Tuning a minibinder against aspartate kinase

The starting design is an 87-residue minibinder that lays its second strand alongside a strand of aspartate kinase, backbone to backbone. Its second helix rests against a neighbouring target helix, and its third strand adds side-chain contacts. All structures and outcomes here are computed rather than measured, with each mutation's effect inferred from how a prediction rates the interface.

Target: MKPVITNLYITQNVTLITLINVPSPIDQRAKIFSALADAGINIDMVSQTTPFKEVINISFSLNDDDFFNAIQALKVFKSSIPDLRIEVNSNNTKISLFGEAMRHTTGVFAKALELLVASNVDVKIITTSESDISFLIYSSDEKKAINALTKHYNIGI

Starting binder: SREGETPEELDARLRRVLRRIRRGEVVYLDDEDLRSFAAFMRRKRRAGSKAGSVSLYVDVEYDPETGRAIYRLEASYIDPDISDSDD

This is the structural model for those sequences.
């Protein structure tokens, strides 16, 4: 019997950026992410809303060390997108659950959420793949989230 | 940073900026102060301070006389578990 979750990974010092009121045509997003890439900024955990009234909100994460440079790259879009707002939240922790058996097991995501709810952990953004689930949480919740997850999944250290 | 300002004086000034933002005030920073504020927030986080976890709206304005960016900061969300206590 293979365990569903075999590894837990922690990434600290994570900044969440949310861009508010981005025009929904895809070329705008492409220009924004190209500017971040040109500035040498690695992004992670990308999520967006569906279009509403021809705008979207986009969230993504990056290392806390890139905060200032990210703002420098993004500020150039204010002239072409006057309603653009940039929400920045620093000092977060990414927790990633990995397991090959996850691709063949239903309910893994739901169970992970139940454990976080039981521990009073709020989740800011979630990304998933067939074998990986990542949660962005307040760094102040890191210890209790790790304890709940490692205890349930019997993961060492 | 400002000429003649010690690291301790800069830290105190940036701590006051953060405190104003957490009280819901709008704060304006230029490029230099924004760079310093970002570094200050990194130091708070690495020290384990809950004060380093704050959500901000950042608007960019341009001074018409100099062309320099001015950043308007305000809190978008304040974690109810974080107090106004320093550090």
């Amino acid at each position: 019997m293979k365990p569903v979750i075999t590894n837990l990974y922690i990434t600290q010092n994570v900044t969440l950026i949310t861009l508010i009121n981005v025009p929904s045509p895809i070329d705008q997003r492409a220009k924004i992410f190209s500017a971040l890439a040109d500035a040498g900024i690695n992004i992670d955990m990308v999520s967006q809303t569906t279009p509403f009234k021809e705008v979207i909100n986009i969230s993504f994460s990056l290392n806390d060390d890139d905060f200032f440079n990210a703002i420098q790259a993004l500020k150039v879009f204010k002239s072409s997108i006057p309603d653009l707002r940039i929400e920045v939240n620093s000092n977060n922790t990414k927790i990633s659950l990995f397991g090959e058996a996850m691709r063949h097991t239903t309910g893994v995501f739901a169970k992970a959420l139940e454990l976080l709810v039981a521990s009073n952990v709020d989740v800011k953004i979630i990304t998933t793949s067939e074998s990986d689930i990542s949660f962005l949480i307040y760094s102040s919740d890191e210890k209790k989230a790790i304890n709940a997850l490692t205890k349930h999944y019997n993961i060492g250290i | 940073s400002r000429e003649g300002e010690t690291p301790e004086e800069l830290d105190a000034r940036l701590r006051r900026v953060l405190r104003r933002i957490r009280r819901g005030e709008v704060v304006y920073l230029d490029d230099e102060d924004l760079r310093s504020f970002a570094a200050f927030m990194r130091r708070k986080r690495r020290a384990g301070s809950k004060a380093g976890s704050v959500s901000l709206y950042v608007d960019v304005e341009y001074d018409p006389e100099t062309g320099r960016a001015i950043y308007r900061l305000e809190a978008s969300y304040i974690d109810p578990d974080i107090s106004d206590s320093d550090d």

Binder Leu56 and Val58 make the strand pairing with target Val88 and Ile86. Binder Leu34 covers a hydrophobic patch formed by target Phe67, Phe68 and Ile71, with salt bridges around it. Each round mutates the template, meaning the best design so far.

Round 1 puts A38V and R42I into the second helix, and the pair is expected to enhance affinity. Val38 keeps alanine's contact with target Phe67, while Ile42 trades arginine's salt bridge to target Asp65 for a place against Asp64. More hydrophobic surface beside the aromatic patch may help, though neither mutation can take the credit alone. Both enter the template.

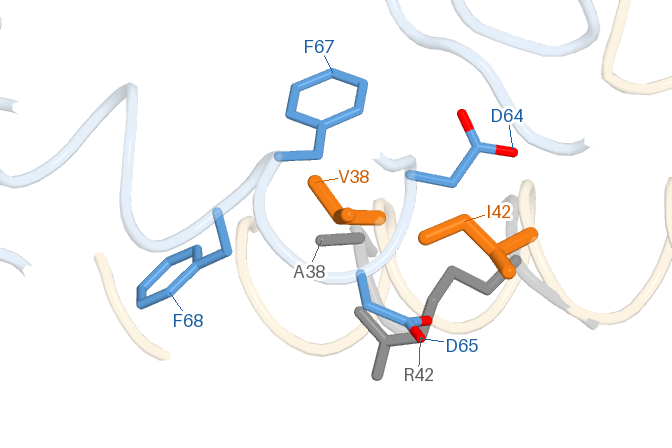
A38V and R42I near target Asp64, Asp65, Phe67 and Phe68, with old side chains gray, new ones orange and target residues blue. Throughout, dashed lines are the polar contacts of just the one model drawn; only those that persist from model to model count as bonds in the text.

Round 2, D79Q in the loop after the third strand, is expected to enhance affinity. The aspartate has no stable partner, whereas glutamine leans on target Tyr138. A longer, neutral side chain probably reaches the ring more easily and avoids repelling nearby target Asp141. Gln79 is carried forward.

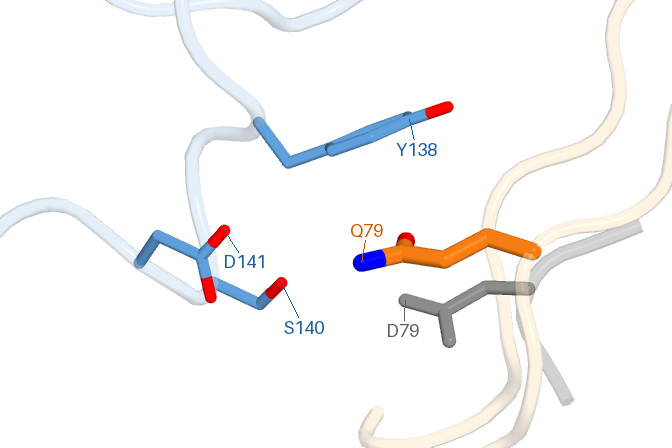
D79Q with target Tyr138, Ser140 and Asp141.

Round 3 tries R35E in the second helix, with little change in predicted affinity. Both side chains lie against target Phe68, suggesting that their carbon stems matter more than their charge. Arg35 stays.

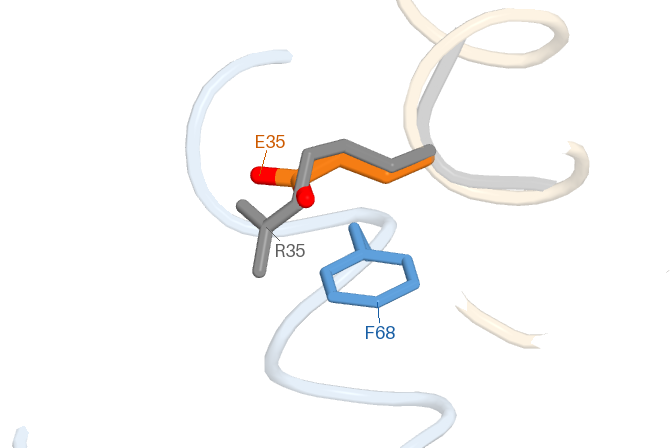
R35E beside target Phe68.

With I42L, round 4 is expected to leave affinity about the same. Leucine meets target Asp64 as isoleucine does, so this helix position seems indifferent to where the side chain branches. The template keeps Ile42.

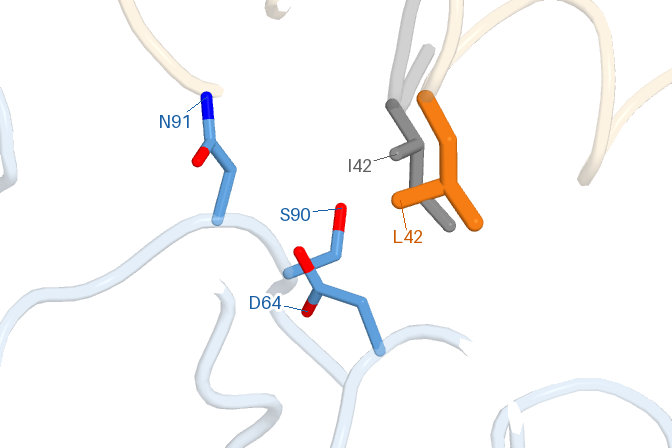
I42L with target Asp64, Ser90 and Asn91.

Round 5 places E74R in the third strand and is expected to reduce affinity sharply. Glutamate only grazes target Arg85, but arginine finds no lasting contact, the binder shifts, and its Ile42 leaves target Asp64. The acid may have been offsetting the positive charges of target Arg85 and binder Arg72. Glu74 remains.

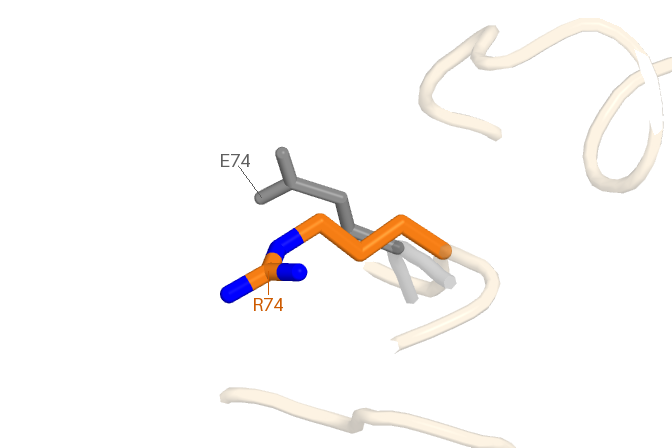
E74R with the old binder overlaid on the new pose and no target residue close enough to draw.

Round 6 combines I42H and R45T in the helix with D59Y in the second strand, and predicted affinity falls steeply. His42 stays against target Asp64 and adds a hydrogen bond to its backbone, but Thr45 only brushes target Asn91, where arginine rested. Tyr59 meets target Glu87 in place of aspartate's faint contacts with Lys78 and Leu84. Shortening position 45 or removing an acid near a lysine could be costly, but the effects cannot be separated. None is kept.

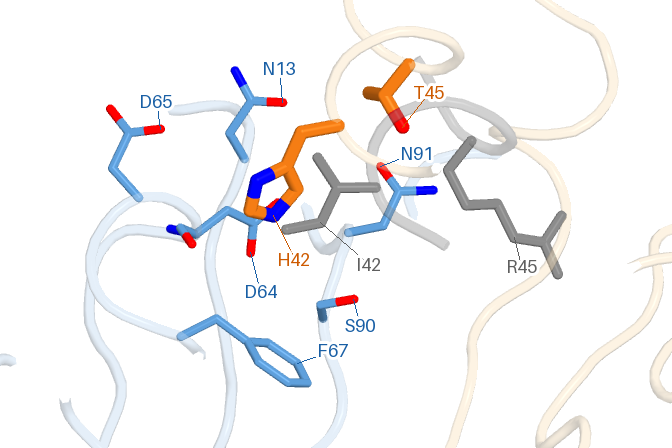
I42H and R45T among target Asn13, Asp64, Asp65 and Asn91.

In round 7, R46T, Y57D and D59W are together expected to reduce affinity greatly. In the helix, Thr46 loses arginine's hydrogen bond to target Asn13 and salt bridge to Asp65. On the strand, Asp57 gives up tyrosine's contact with target Arg85 and Glu87 and bonds to Asn89, while Trp59 engages Glu87. The binder shifts, and its new hydrogen bonds apparently fail to repay the losses. The template is unchanged.

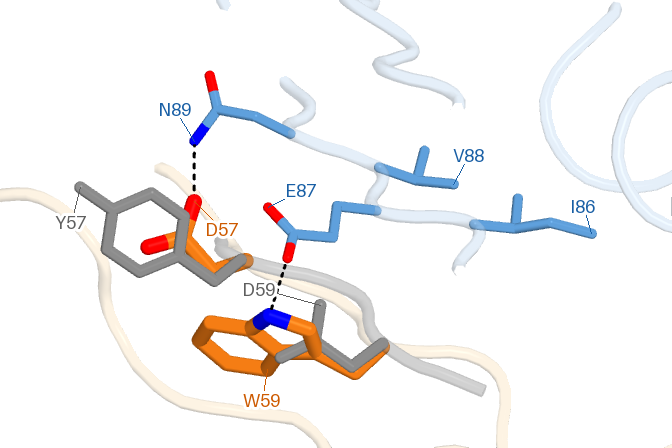
Y57D and D59W along target Ile86 to Asn89, with the old binder overlaid on the new pose.

Round 8 makes Y77L in the third strand, which is expected to reduce affinity. A light touch on target Tyr138 becomes a light touch on Glu87, and binder Val60 loses contact with target Lys78. The tyrosine may help position its neighbours, and it is retained.

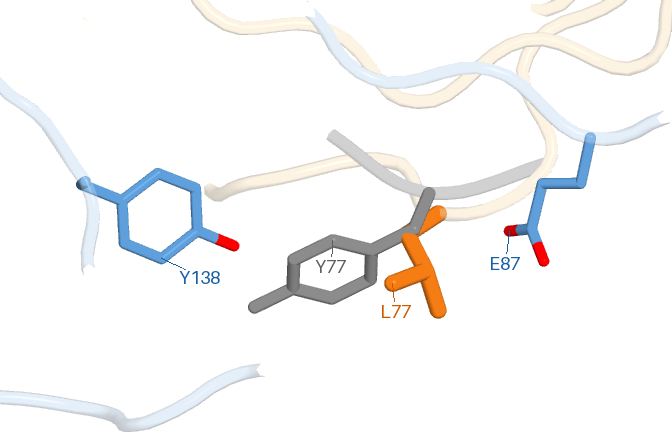
Y77L with target Glu87 and Tyr138.

Round 9 tries Y77V, and predicted affinity drops again. Valine makes no consistent target contact, and binder Ser53 and Val54 lose their hydrogen bonds to target Asn89. Neither aliphatic replacement matches tyrosine, which suggests a role for its large ring. Tyr77 stays.

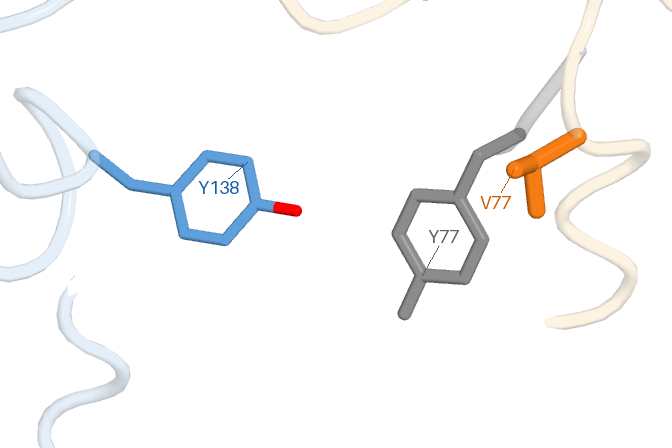
Y77V near target Tyr138.

Round 10, R45M in the helix, should make little difference to modelled affinity. Methionine rests on target Asn91 as arginine does, so length may count for more than charge. The bonds from binder Ser53 and Val54 to target Asn89 vanish here too, so their loss alone is a poor explanation for other setbacks. Arg45 is kept.

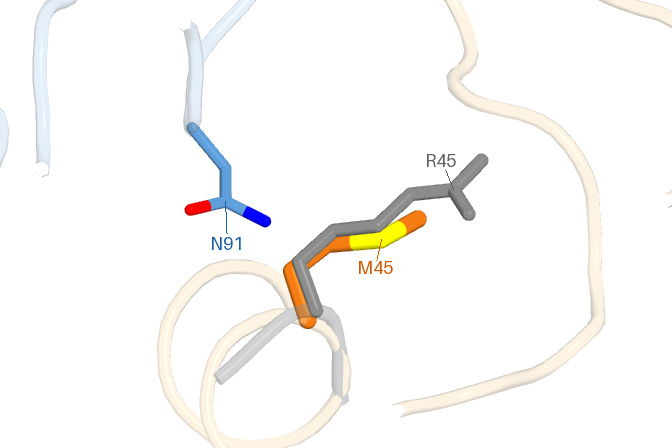
R45M beside target Asn91.

Round 11 joins the reversions V38A and I42R with S53N, in the loop before the second strand, and is expected to reduce affinity. Ala38 still touches target Phe67, and Arg42 regains its salt bridge to Asp65. Asn53 stays against target Tyr138 but bonds to Asn91 and Ser140 instead of Asn89. These added polar contacts bring no net benefit, and this round alone cannot assign blame. All three are dropped.

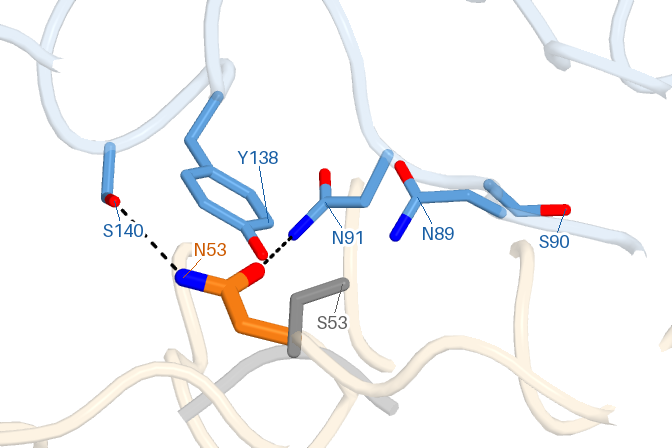
S53N with target Asn89, Asn91, Tyr138 and Ser140.

E74V, in round 12, brings a large reduction in predicted affinity. Valine loses the glancing contact with target Arg85, and binder Ser53 parts from target Asn89 and Tyr138. Direct contacts hardly explain so large an effect, but since both a positive and a neutral replacement fare badly, the negative charge probably matters. Glu74 stays.

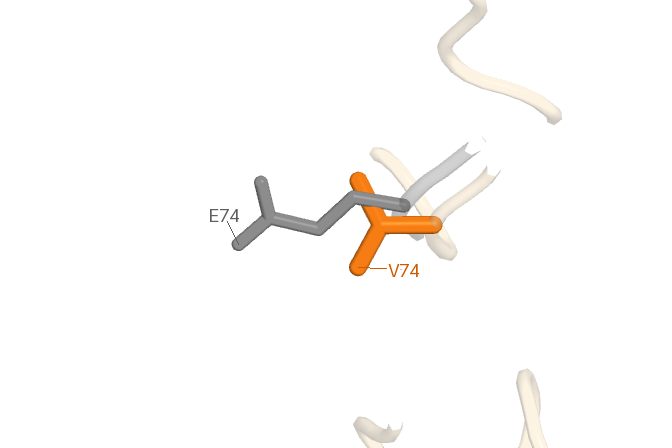
E74V with the old binder overlaid on the new pose and no target residue within drawing range.

Round 13 changes the start of the second strand with V54Q and S55T, a pair expected to reduce affinity severely. Gln54 loses valine's backbone hydrogen bond to target Asn89 and only skims the surface. Thr55 preserves serine's contacts with target Glu87 and Asn89, while binder Ser53 comes away from target Tyr138. Either mutation might disturb how the strand settles, and neither is adopted.

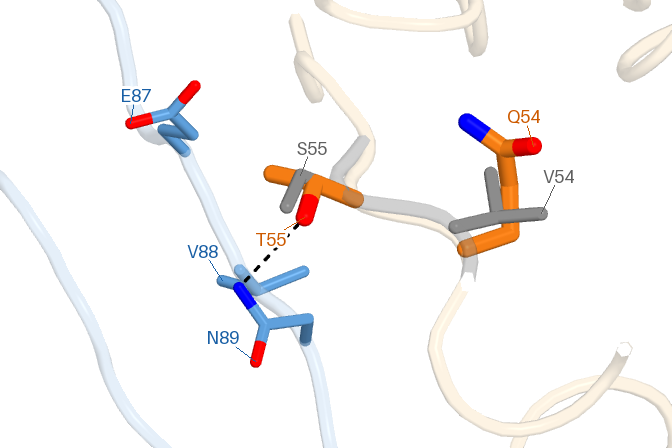
V54Q and S55T opposite target Glu87, Val88 and Asn89.

Round 14 tests S55E, and a large loss of affinity is expected. Serine sits against target Glu87 and bonds to Asn89, whereas glutamate turns to target Tyr138 and forms a salt bridge with Lys124. A long acid plausibly fits poorly beside Glu87, even if it finds a partner elsewhere. Ser55 remains.

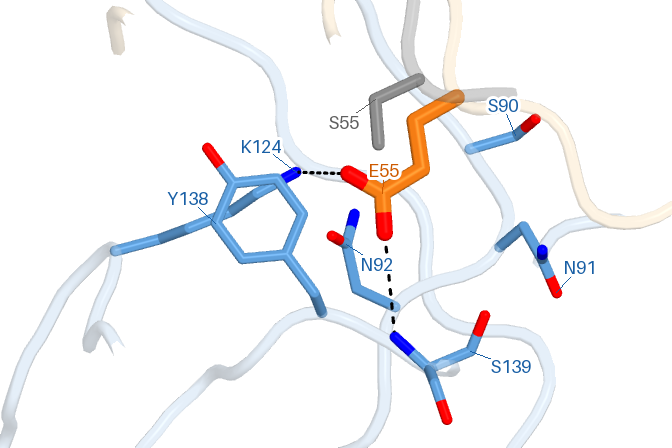
S55E near target Asn91, Lys124 and Tyr138, with the old binder overlaid on the new pose.

Round 15 makes S53N alone, which is expected to reduce affinity. Asparagine keeps the contact with target Tyr138 but bonds to Ser140 instead of Asn89, so the loop may sit better with the smaller serine. This mutation could account for the decline in round 11, leaving the cost of those reversions uncertain. Ser53 is retained.

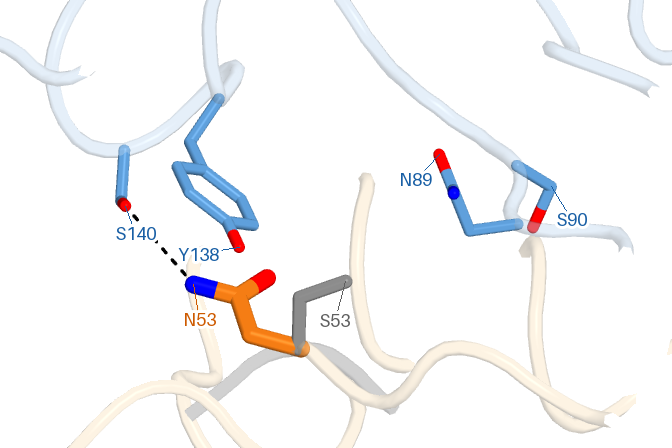
S53N with target Asn89, Ser90, Tyr138 and Ser140.

Round 16 brings together V58I, A69G and Q79R, and is expected to enhance affinity. Ile58 keeps the strand's backbone pairing with target Ile86 and now reaches the hydrophobic Ile71 and Val88. In the third strand, Gly69 is as marginal to target Lys75 as alanine was. Arg79 stays on target Tyr138, adding salt bridges to Asp122 and Asp141 and a hydrogen bond to Ser140. Fuller packing and complementary charge are both plausible causes, though no mutation is tested alone. All three join the template.

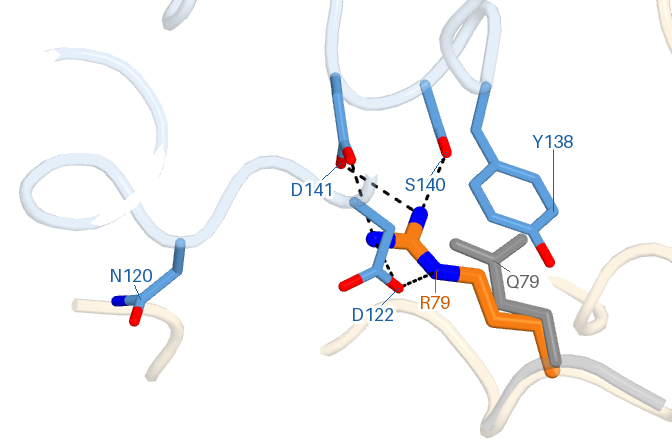
Q79R with target Asp122, Tyr138, Ser140 and Asp141.

That design is the best overall. It carries A38V, R42I, V58I, A69G and D79R relative to the start, and its predicted affinity is far higher, with a confidently modelled interface.

Final binder: SREGETPEELDARLRRVLRRIRRGEVVYLDDEDLRSFVAFMIRKRRAGSKAGSVSLYIDVEYDPETGRGIYRLEASYIRPDISDSDD

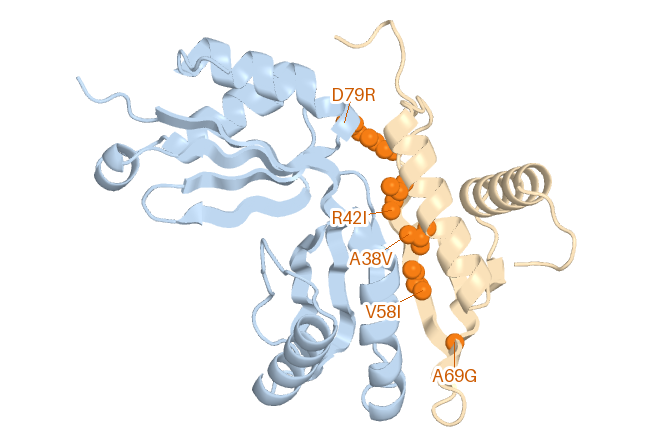
The whole final complex, with the target pale blue, the binder pale orange and side chains that differ from the start as orange spheres.

For this target, the predictions favor a binder strand paired through positions 56 and 58 with target Val88 and Ile86. The preferred strand has valine at 54, a small serine at 55, tyrosine at 57 and isoleucine at 58, with serine just before it at 53. On the binder helix, they favor hydrophobic residues at 38 and 42, beside target Phe67 and Asp64, with a long side chain at 45 and Arg46 reaching target Asp65. Charge seems flexible at 35 and 45. Binder position 79 suits a long side chain over target Tyr138, and in the best design an arginine there also pairs with the neighbouring acids.

The predictions argue against asparagine at binder position 53, glutamate at 55, and smaller aliphatic residues in place of Tyr77. They also strongly favor keeping Glu74, however little of the target it appears to touch.